Nanobody recognition of the cobalamin biosynthesis protein CbiX

An arginine stood out from a helix in the middle of the site, offering both a long aliphatic stem and a charged, hydrogen-bonding tip. Beside the helix ran a strand with exposed backbone groups. This surface belonged to the target, the cobalamin biosynthesis protein CbiX from an unclassified member of the Acidobacteriota, and the binder was a nanobody. None of the nanobodies described here was made or assayed; their structures and binding effects were all computed.

Target sequence: MRTSRPATRAALLLIGHGSRVGSANRLLRRLARDLNARFPGRVIEACYLEAARPDIPAGIKTCVRRGASRILFVPYFLYLGGHVGRDLPKAAARARARHPDLQIRIAPHLGADPRLVAIVSHRIRRGLRASRWS

Starting nanobody: QVQLVESGGGLVQPRGSLRLSCAASGFISDNTLMSWYRQAPGKEREMVSTINSAYNFINYSDSVKGRFTISRDNAKNTVYLHMNSLKPEDTAVYYCNANDLDTNPWGQGTQVTVSS

Co-folded model of the target and the binder:
Amino acid sequence: MRTSRPATRAALLLIGHGSRVGSANRLLRRLARDLNARFPGRVIEACYLEAARPDIPAGIKTCVRRGASRILFVPYFLYLGGHVGRDLPKAAARARARHPDLQIRIAPHLGADPRLVAIVSHRIRRGLRASRWS
Amino acid sequence: QVQLVESGGGLVQPRGSLRLSCAASGFISDNTLMSWYRQAPGKEREMVSTINSAYNFINYSDSVKGRFTISRDNAKNTVYLHMNSLKPEDTAVYYCNANDLDTNPWGQGTQVTVSS
Repeated sequence: MRTSRPATRAALLLIGHGSRVGSANRLLRRLARDLNARFPGRVIEACYLEAARPDIPAGIKTCVRRGASRILFVPYFLYLGGHVGRDLPKAAARARARHPDLQIRIAPHLGADPRLVAIVSHRIRRGLRASRWS
Repeated sequence: QVQLVESGGGLVQPRGSLRLSCAASGFISDNTLMSWYRQAPGKEREMVSTINSAYNFINYSDSVKGRFTISRDNAKNTVYLHMNSLKPEDTAVYYCNANDLDTNPWGQGTQVTVSS
């Protein structure tokens, strides 16, 4: 019997910067939960570049344990500065060395998406309106 | 499917140099992770060098750092590995790999032999 099954659906690995302030890390976890509703049936995991668990290697390991052979890194960053731009592809390369059959892509970070302009504009308008100071 | 063909291997004296080439049969995105691996007899395949042009990212294994240089020529759809100061322990079959979400081809490899 000839089997040429389609590859499993790619897992989504959300990657935040991470903070020692736990409340800051909750935003990424909330995003992951919201995305489950938009991408039903996909493996969606959250992880952090530094300062919080799970880290990127642990996130990849969980995706693989849940059956993923294809992983999309989804950077939750407004911009890629400093060592972050090296750390994401480095994590992908290390995962490939351990799992040669694993297929990985790094999605674009948030960047200068026009929808961010709308978000910032909304915040400006709210901030310029008189609001309660009590 | 993109096919990868390595060339440039051969027999070389210690401290010599070689340039390996990996030609791709079609378009390779700048965000594709292009890598060189090698496998010596009786050993596991190991990563030698990796490049992701979209991130201006280059990485080397510790055993080749400072001696090998990876580069990519997008106009020619070709990735190179410039190997300098070659040692007998660099003797291996060298493989090129292109990895992305929808593709993971390997070349058939090119033999590098560093005589003692």

Residues were numbered sequentially along each chain, not by an antibody convention. In the starting model the central arginine, target Arg96, met Asn97, Asn99 and Asn104 of the binder's CDR3 loop, while CDR2 lay around target Pro89, farther along the helix.

Mutant 1. Leu33→Ile moved the branch point of a CDR1 side chain that had rested on target Ala93. Predicted affinity rose, and the mutant became the working design. Ile33 only grazed target Ala92 and Ile104, but binder Tyr37 and Met47 now lay against target Pro100 and Ala97, respectively, and the backbone of binder Asp100 hydrogen-bonded to target Gln103. Binder Asn104 lost its bond to target Arg96. The benefit probably came from a resettling of the wider interface.

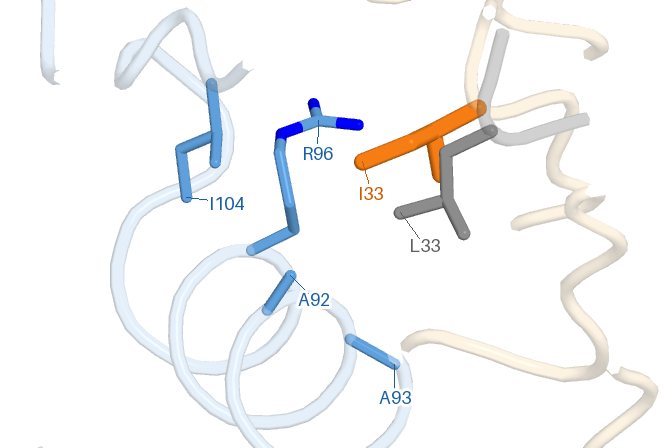
Leu33→Ile, with the old side chain in gray, the new one in orange, and target Ala92, Ala93, Arg96 and Ile104 in blue. Only one of the repeated predictions is pictured each time, with dashes for its possible hydrogen bonds; the text follows the consensus of the predictions, so the two can differ.

Mutant 2. Asn99→Trp enlarged a CDR3 residue that had leaned on target Arg96 and hydrogen-bonded to the target backbone at Leu102 and Ile104. Predicted affinity fell sharply. No reliable binding geometry emerged, so new contacts could not be assigned. An amide both donates and accepts hydrogen bonds, a role the bulky indole presumably could not fill.

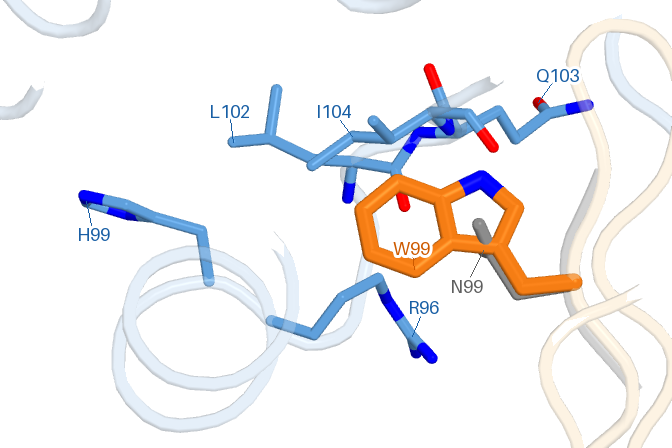
Asn99→Trp, overlaid on the working design's pose beside target Arg96, Leu102 and Ile104.

Mutant 3. Phe57→Val put a small branched side chain in CDR2, where the ring had covered target Pro89, Lys90 and Ala93. The result was a large fall in predicted affinity, with the binder's placement left uncertain. Valine was probably too short to span this stretch of helix.

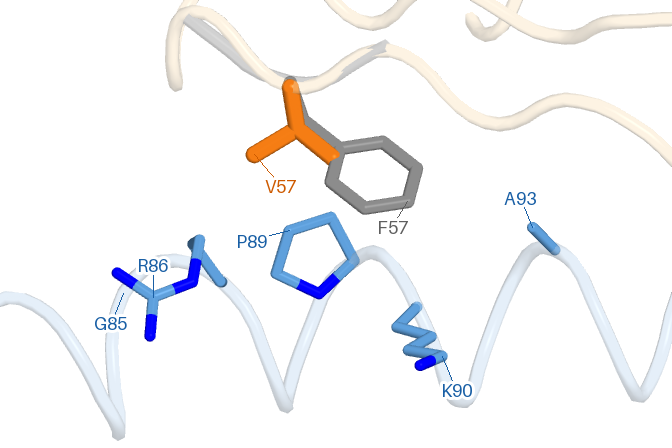
Phe57→Val, superimposed on the working design's pose near target Pro89, Lys90 and Ala93.

Mutant 4. Asn99→Tyr offered a phenol in place of the amide bonded to the backbone of target Leu102 and Ile104. Predicted affinity fell steeply, and the complex could not be modelled with confidence. Tyrosine can form hydrogen bonds, but its hydroxyl likely lay too far out to serve the same partners.

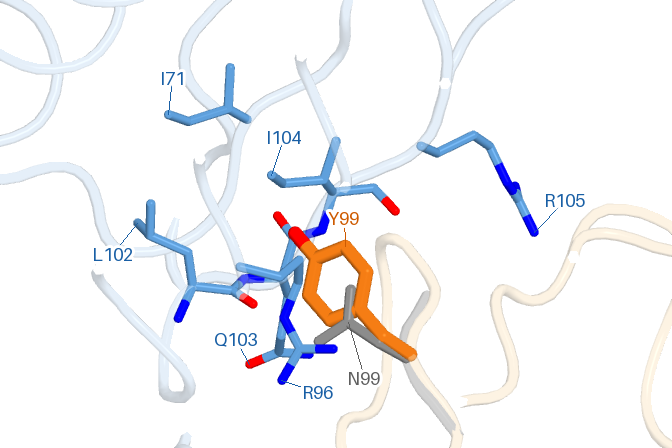
Asn99→Tyr, laid onto the working design's pose among target Arg96, Leu102, Gln103 and Ile104.

Mutant 5. Asn99→Leu exchanged the same amide, next to target Arg96, for a hydrocarbon of similar size and shape. Predicted affinity fell far below that of the working design, and no dependable pose was found. Because leucine added little bulk, this result pointed to the backbone hydrogen bonds as the asparagine's likely contribution.

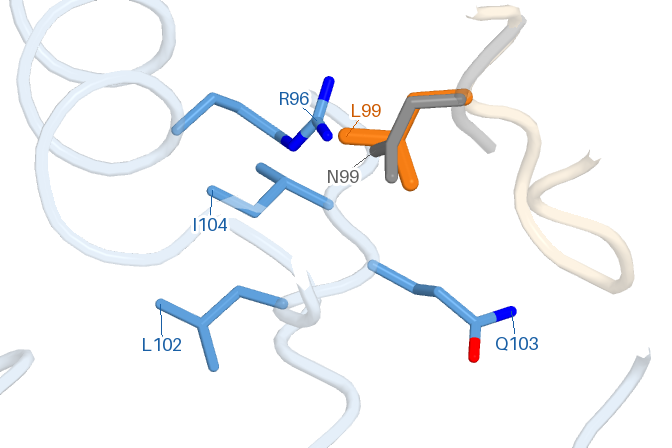
Asn99→Leu, placed in the working design's pose with target Arg96, Leu102 and Ile104.

Mutant 6. Asn99→Ile introduced a β-branched residue where asparagine had engaged the backbone of target Leu102 and Ile104. A large fall in predicted affinity followed, with the binding mode unresolved. Aromatic and aliphatic replacements had fared alike, suggesting a need for a compact polar group.

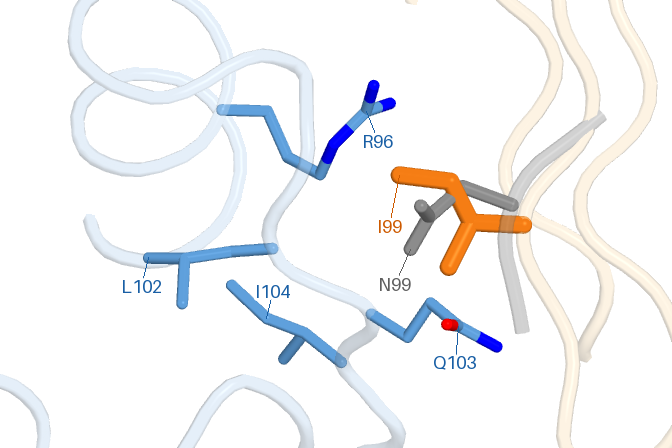
Asn99→Ile, overlaid on the working design's pose near target Arg96, Leu102 and Ile104.

Mutant 7. Asn104→Tyr altered a CDR3 residue that had touched target Gln103 and hydrogen-bonded to the backbone of target Pro100. Predicted affinity fell markedly, and the model gave no trustworthy arrangement of the chains. The long ring may have been unable to tuck against this target loop as the short amide had.

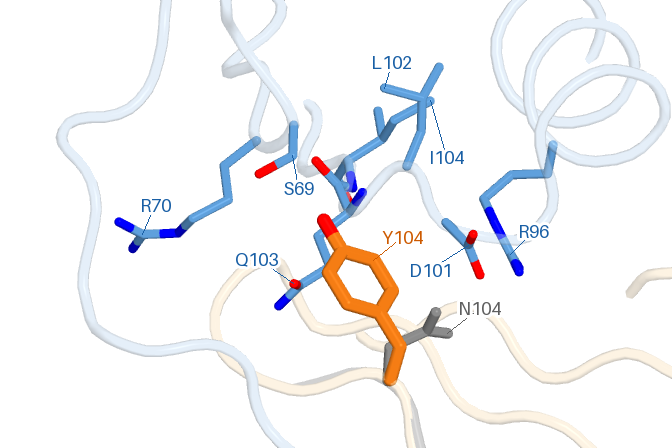
Asn104→Tyr, superimposed on the working design's pose beside target Arg96, Asp101 and Gln103.

Mutant 8. Asn97→Tyr replaced a CDR3 hydrogen-bond partner of target Arg96. Predicted affinity fell by a wide margin. With no reliable pose to inspect, the cause could only be inferred: the amide oxygen had probably been well placed to accept a bond from the arginine, and the phenol was not.

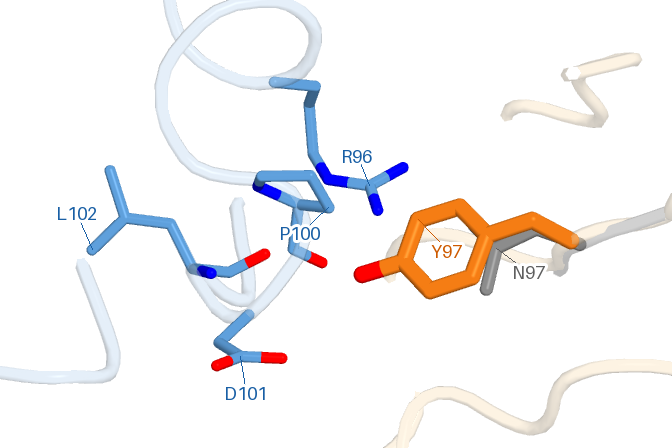
Asn97→Tyr, laid onto the working design's pose near target Arg96 and Pro100.

Mutant 9. Asn31→Asp gave a negative charge to a CDR1 residue that had hydrogen-bonded to the backbone of target Ile106. Although the shape hardly changed, predicted affinity fell sharply, and the binder could not be placed with confidence. Aspartate lacks the amide's donor group, and its charge may have been costly to shield from water.

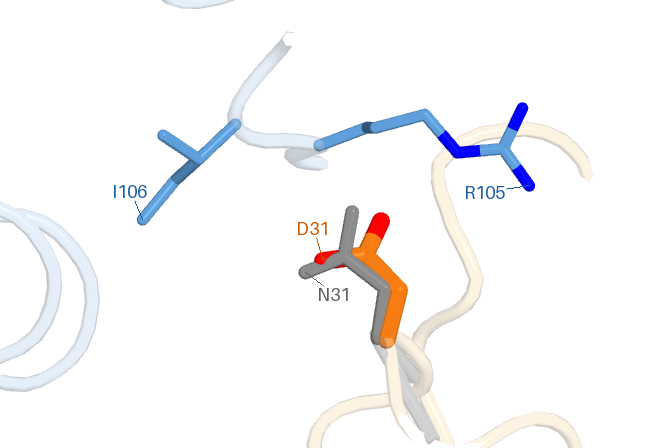
Asn31→Asp, placed in the working design's pose beside target Arg105 and Ile106.

Mutant 10. Asn52→Leu put a nonpolar side chain at a CDR2 position that had only brushed target Ile106. Predicted affinity rose, and the substitution joined Ile33 in the working design. Leu52 made just glancing contact with target Pro89 and Ile106. Elsewhere in the binder, Ile33 settled onto target Ile104 and Asn104 regained its bond to target Arg96, while Asn31 lost its bond to the target backbone. Leucine plausibly suited these nonpolar surroundings better, though its own contacts explained little.

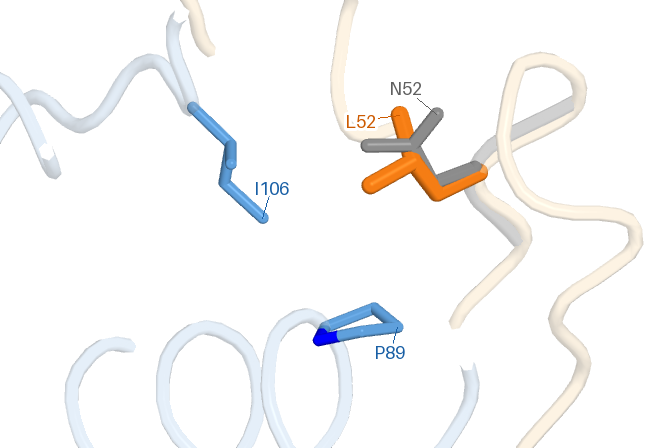
Asn52→Leu, with target Pro89 and Ile106.

Mutant 11. Phe57→Trp widened the ring that now lay across target Arg86, Pro89, Lys90 and Ala93. Predicted affinity fell. The indole kept those contacts and added a hydrogen bond to the Arg86 backbone, and binder Leu52 closed onto target Pro89. However, binder Ile33 came off target Ile104, and target Arg96 lost both its packing with binder Met47 and its backbone bond to binder Tyr37. The local gain apparently cost more elsewhere.

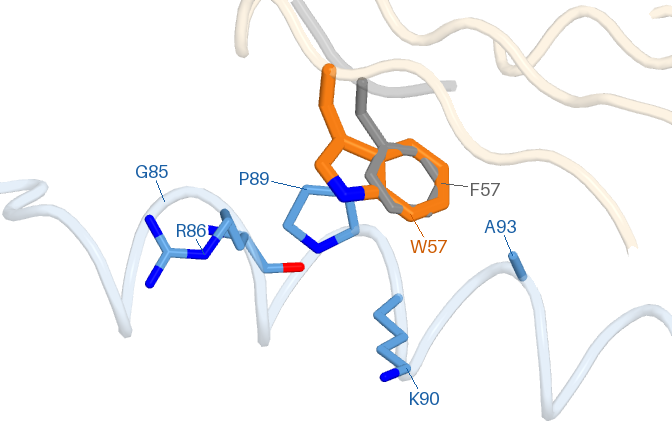
Phe57→Trp, with target Arg86, Pro89, Lys90 and Ala93.

Mutant 12. Asn97→Gly removed a side chain that had hydrogen-bonded to target Arg96. There was a steep fall in predicted affinity, and no convincing complex was obtained. Glycine could not have crowded the site, so the missing amide was the likelier cause, perhaps along with a more flexible loop.

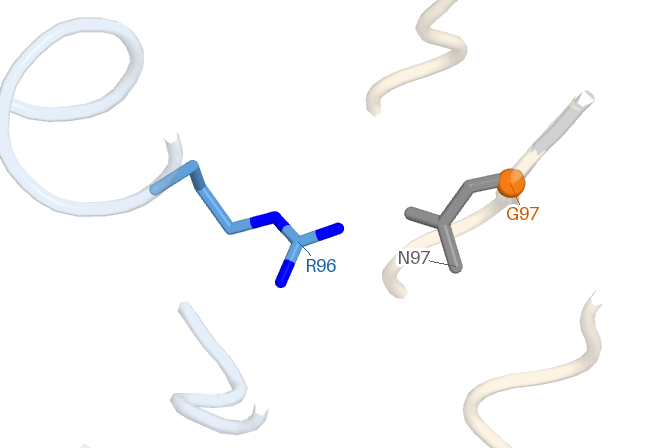
Asn97→Gly, overlaid on the working design's pose next to target Arg96.

Mutant 13. Tyr55→Leu exchanged a CDR2 ring that had contacted target Leu80, Gly85, Pro89 and Ile106 for an aliphatic group. Predicted affinity fell greatly. Leu55 still met Pro89 and Ile106 but no longer reached Leu80 or Gly85. Binder Ile33 also left target Ile104, while target Arg96 lost its contact with binder Met47 and its backbone bond to binder Tyr37. Hydrophobicity without the ring's reach seemed insufficient.

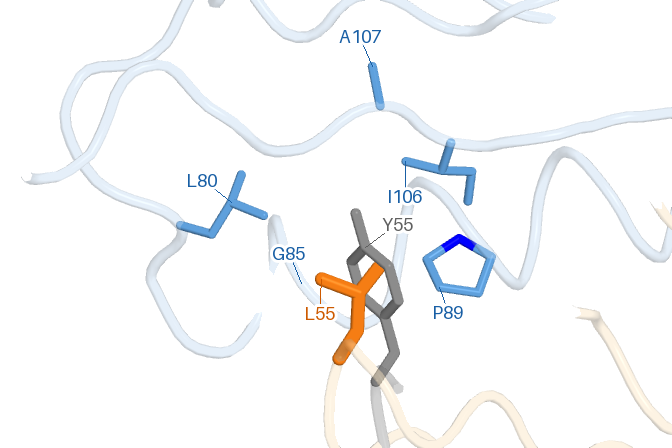
Tyr55→Leu, with target Leu80, Gly85, Pro89 and Ile106.

Mutant 14. Ile33→Phe placed an aromatic ring at the CDR1 position that had rested on target Ile104. Predicted affinity rose, and Phe33 was carried forward with Leu52. The ring lay against target Pro89 and Ala92. Binder Asn31 recovered its bond to the backbone of target Ile106, and binder Asp102 formed a salt bridge with target Arg105, although binder Thr50 lost contact with target Ala93. The larger side chain probably filled the space beside the helix more completely.

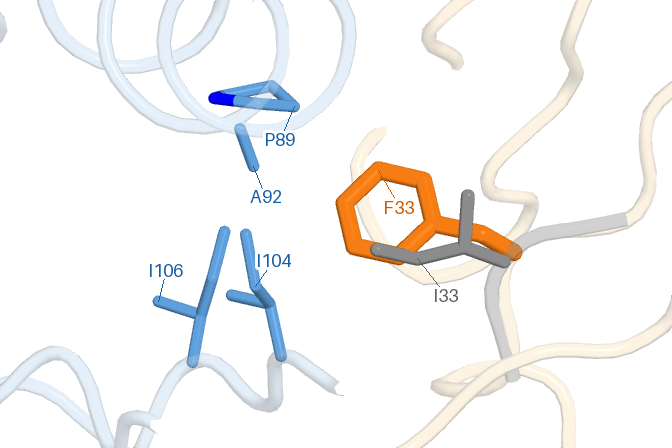
Ile33→Phe, with target Pro89, Ala92, Ile104 and Ile106.

Mutant 15. Leu101→Val shortened a CDR3 side chain nestled among target Ala10, Arg70, Ile71, Leu72 and Arg105, at a position whose backbone hydrogen-bonded to target Arg70 and Gln103. A fall in predicted affinity resulted. Valine preserved the backbone bonds but packed only against Arg105, which binder Asp100 now also leaned on. It appeared too short to fill the recess.

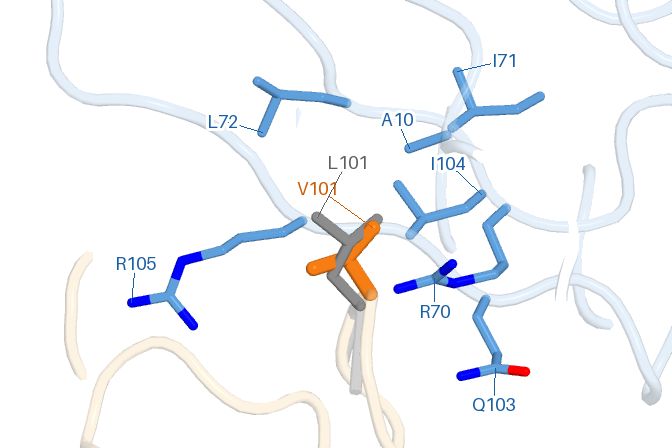
Leu101→Val, with target Ala10, Arg70, Ile71, Leu72 and Arg105.

Mutant 16. Leu101→Tyr brought a ring to the same recess, where leucine had reached target Ile71 and Leu72. Predicted affinity fell sharply. Tyrosine retained the backbone bonds and touched target Ala10, Arg70 and Arg105, but it missed Ile71 and Leu72, and the salt bridge from binder Asp102 to target Arg105 was lost. A flat ring probably could not enter as the branched leucine had.

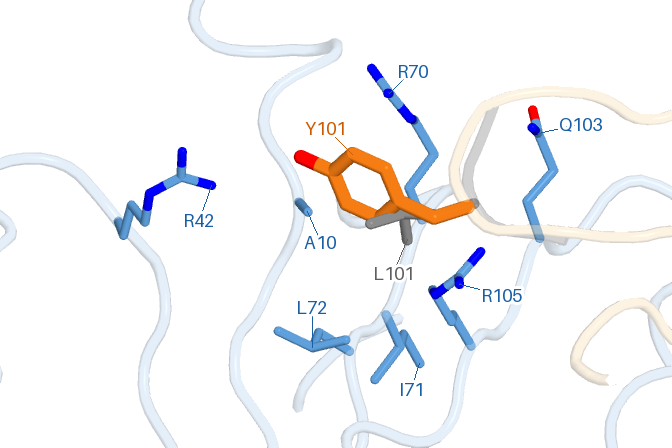
Leu101→Tyr, with target Ala10, Arg70, Ile71, Leu72 and Arg105.

Mutant 17. Asn97→Trp set an indole where the amide had bonded to target Arg96. Predicted affinity fell heavily, leaving no credible pose. Aromatic rings can stack on arginine, but the similar results with tryptophan, tyrosine and glycine suggested that this position depended on the small hydrogen-bond acceptor.

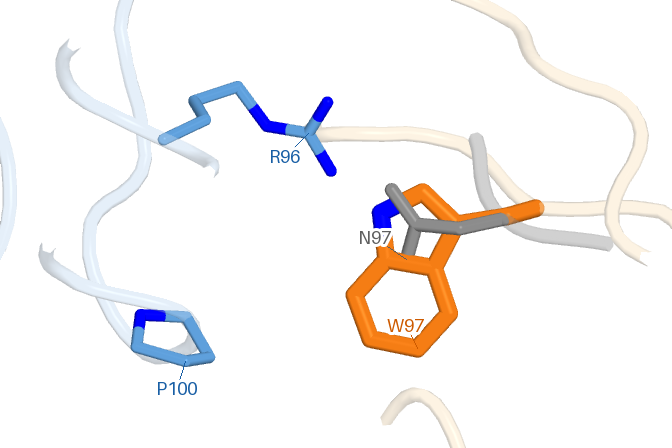
Asn97→Trp, superimposed on the working design's pose near target Arg96 and Pro100.

The best design overall was mutant 14, which differed from the start by Leu33→Phe + Asn52→Leu. Its predicted affinity was far above that of the starting nanobody, and its interface was modelled with confidence.

Final nanobody: QVQLVESGGGLVQPRGSLRLSCAASGFISDNTFMSWYRQAPGKEREMVSTILSAYNFINYSDSVKGRFTISRDNAKNTVYLHMNSLKPEDTAVYYCNANDLDTNPWGQGTQVTVSS

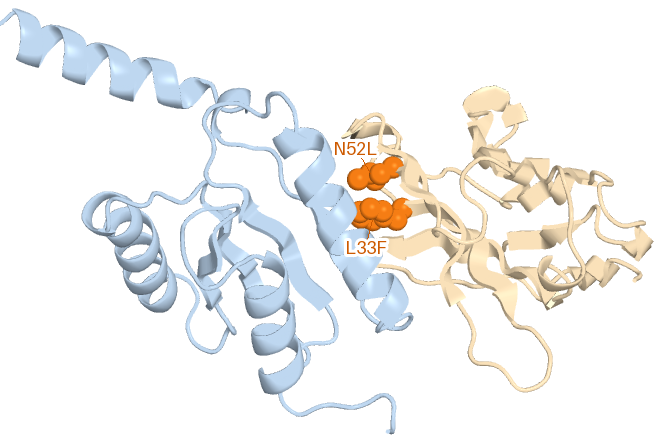
The whole final complex, with the target in pale blue, the binder in pale orange, and the substituted side chains Phe33 and Leu52 as orange spheres.

Along the target helix, the predictions favored nonpolar side chains of well-matched size. Binder Phe33, Tyr55 and Phe57 surrounded target Pro89, with Leu52 at the margin. Shrinking the rings at 55 or 57 to aliphatic groups was heavily penalized, and enlarging 57 to tryptophan was also unfavorable. In the recess beside target Ile71 and Leu72, leucine at binder position 101 was preferred to both the shorter valine and the larger tyrosine.

Around target Arg96 and the exposed backbone from Pro100 to Ile106, the predictions favored small neutral amides: binder Asn31, Asn97, Asn99 and Asn104. The changes to avoid were aromatic rings at 97, 99 or 104, aliphatic residues at 99, glycine at 97 and aspartate at 31. Binder Asp100 and Asp102 supplied salt bridges to target Arg105, with Asp102 also reaching target Arg70, and the binder's framework residues Tyr37, Met47 and Trp106 covered the target from Ala93 to Pro100, although none of these positions was varied. The favored binder thus presented rings to the helix, a leucine to the recess, and short polar groups to the central arginine and the backbone beside it.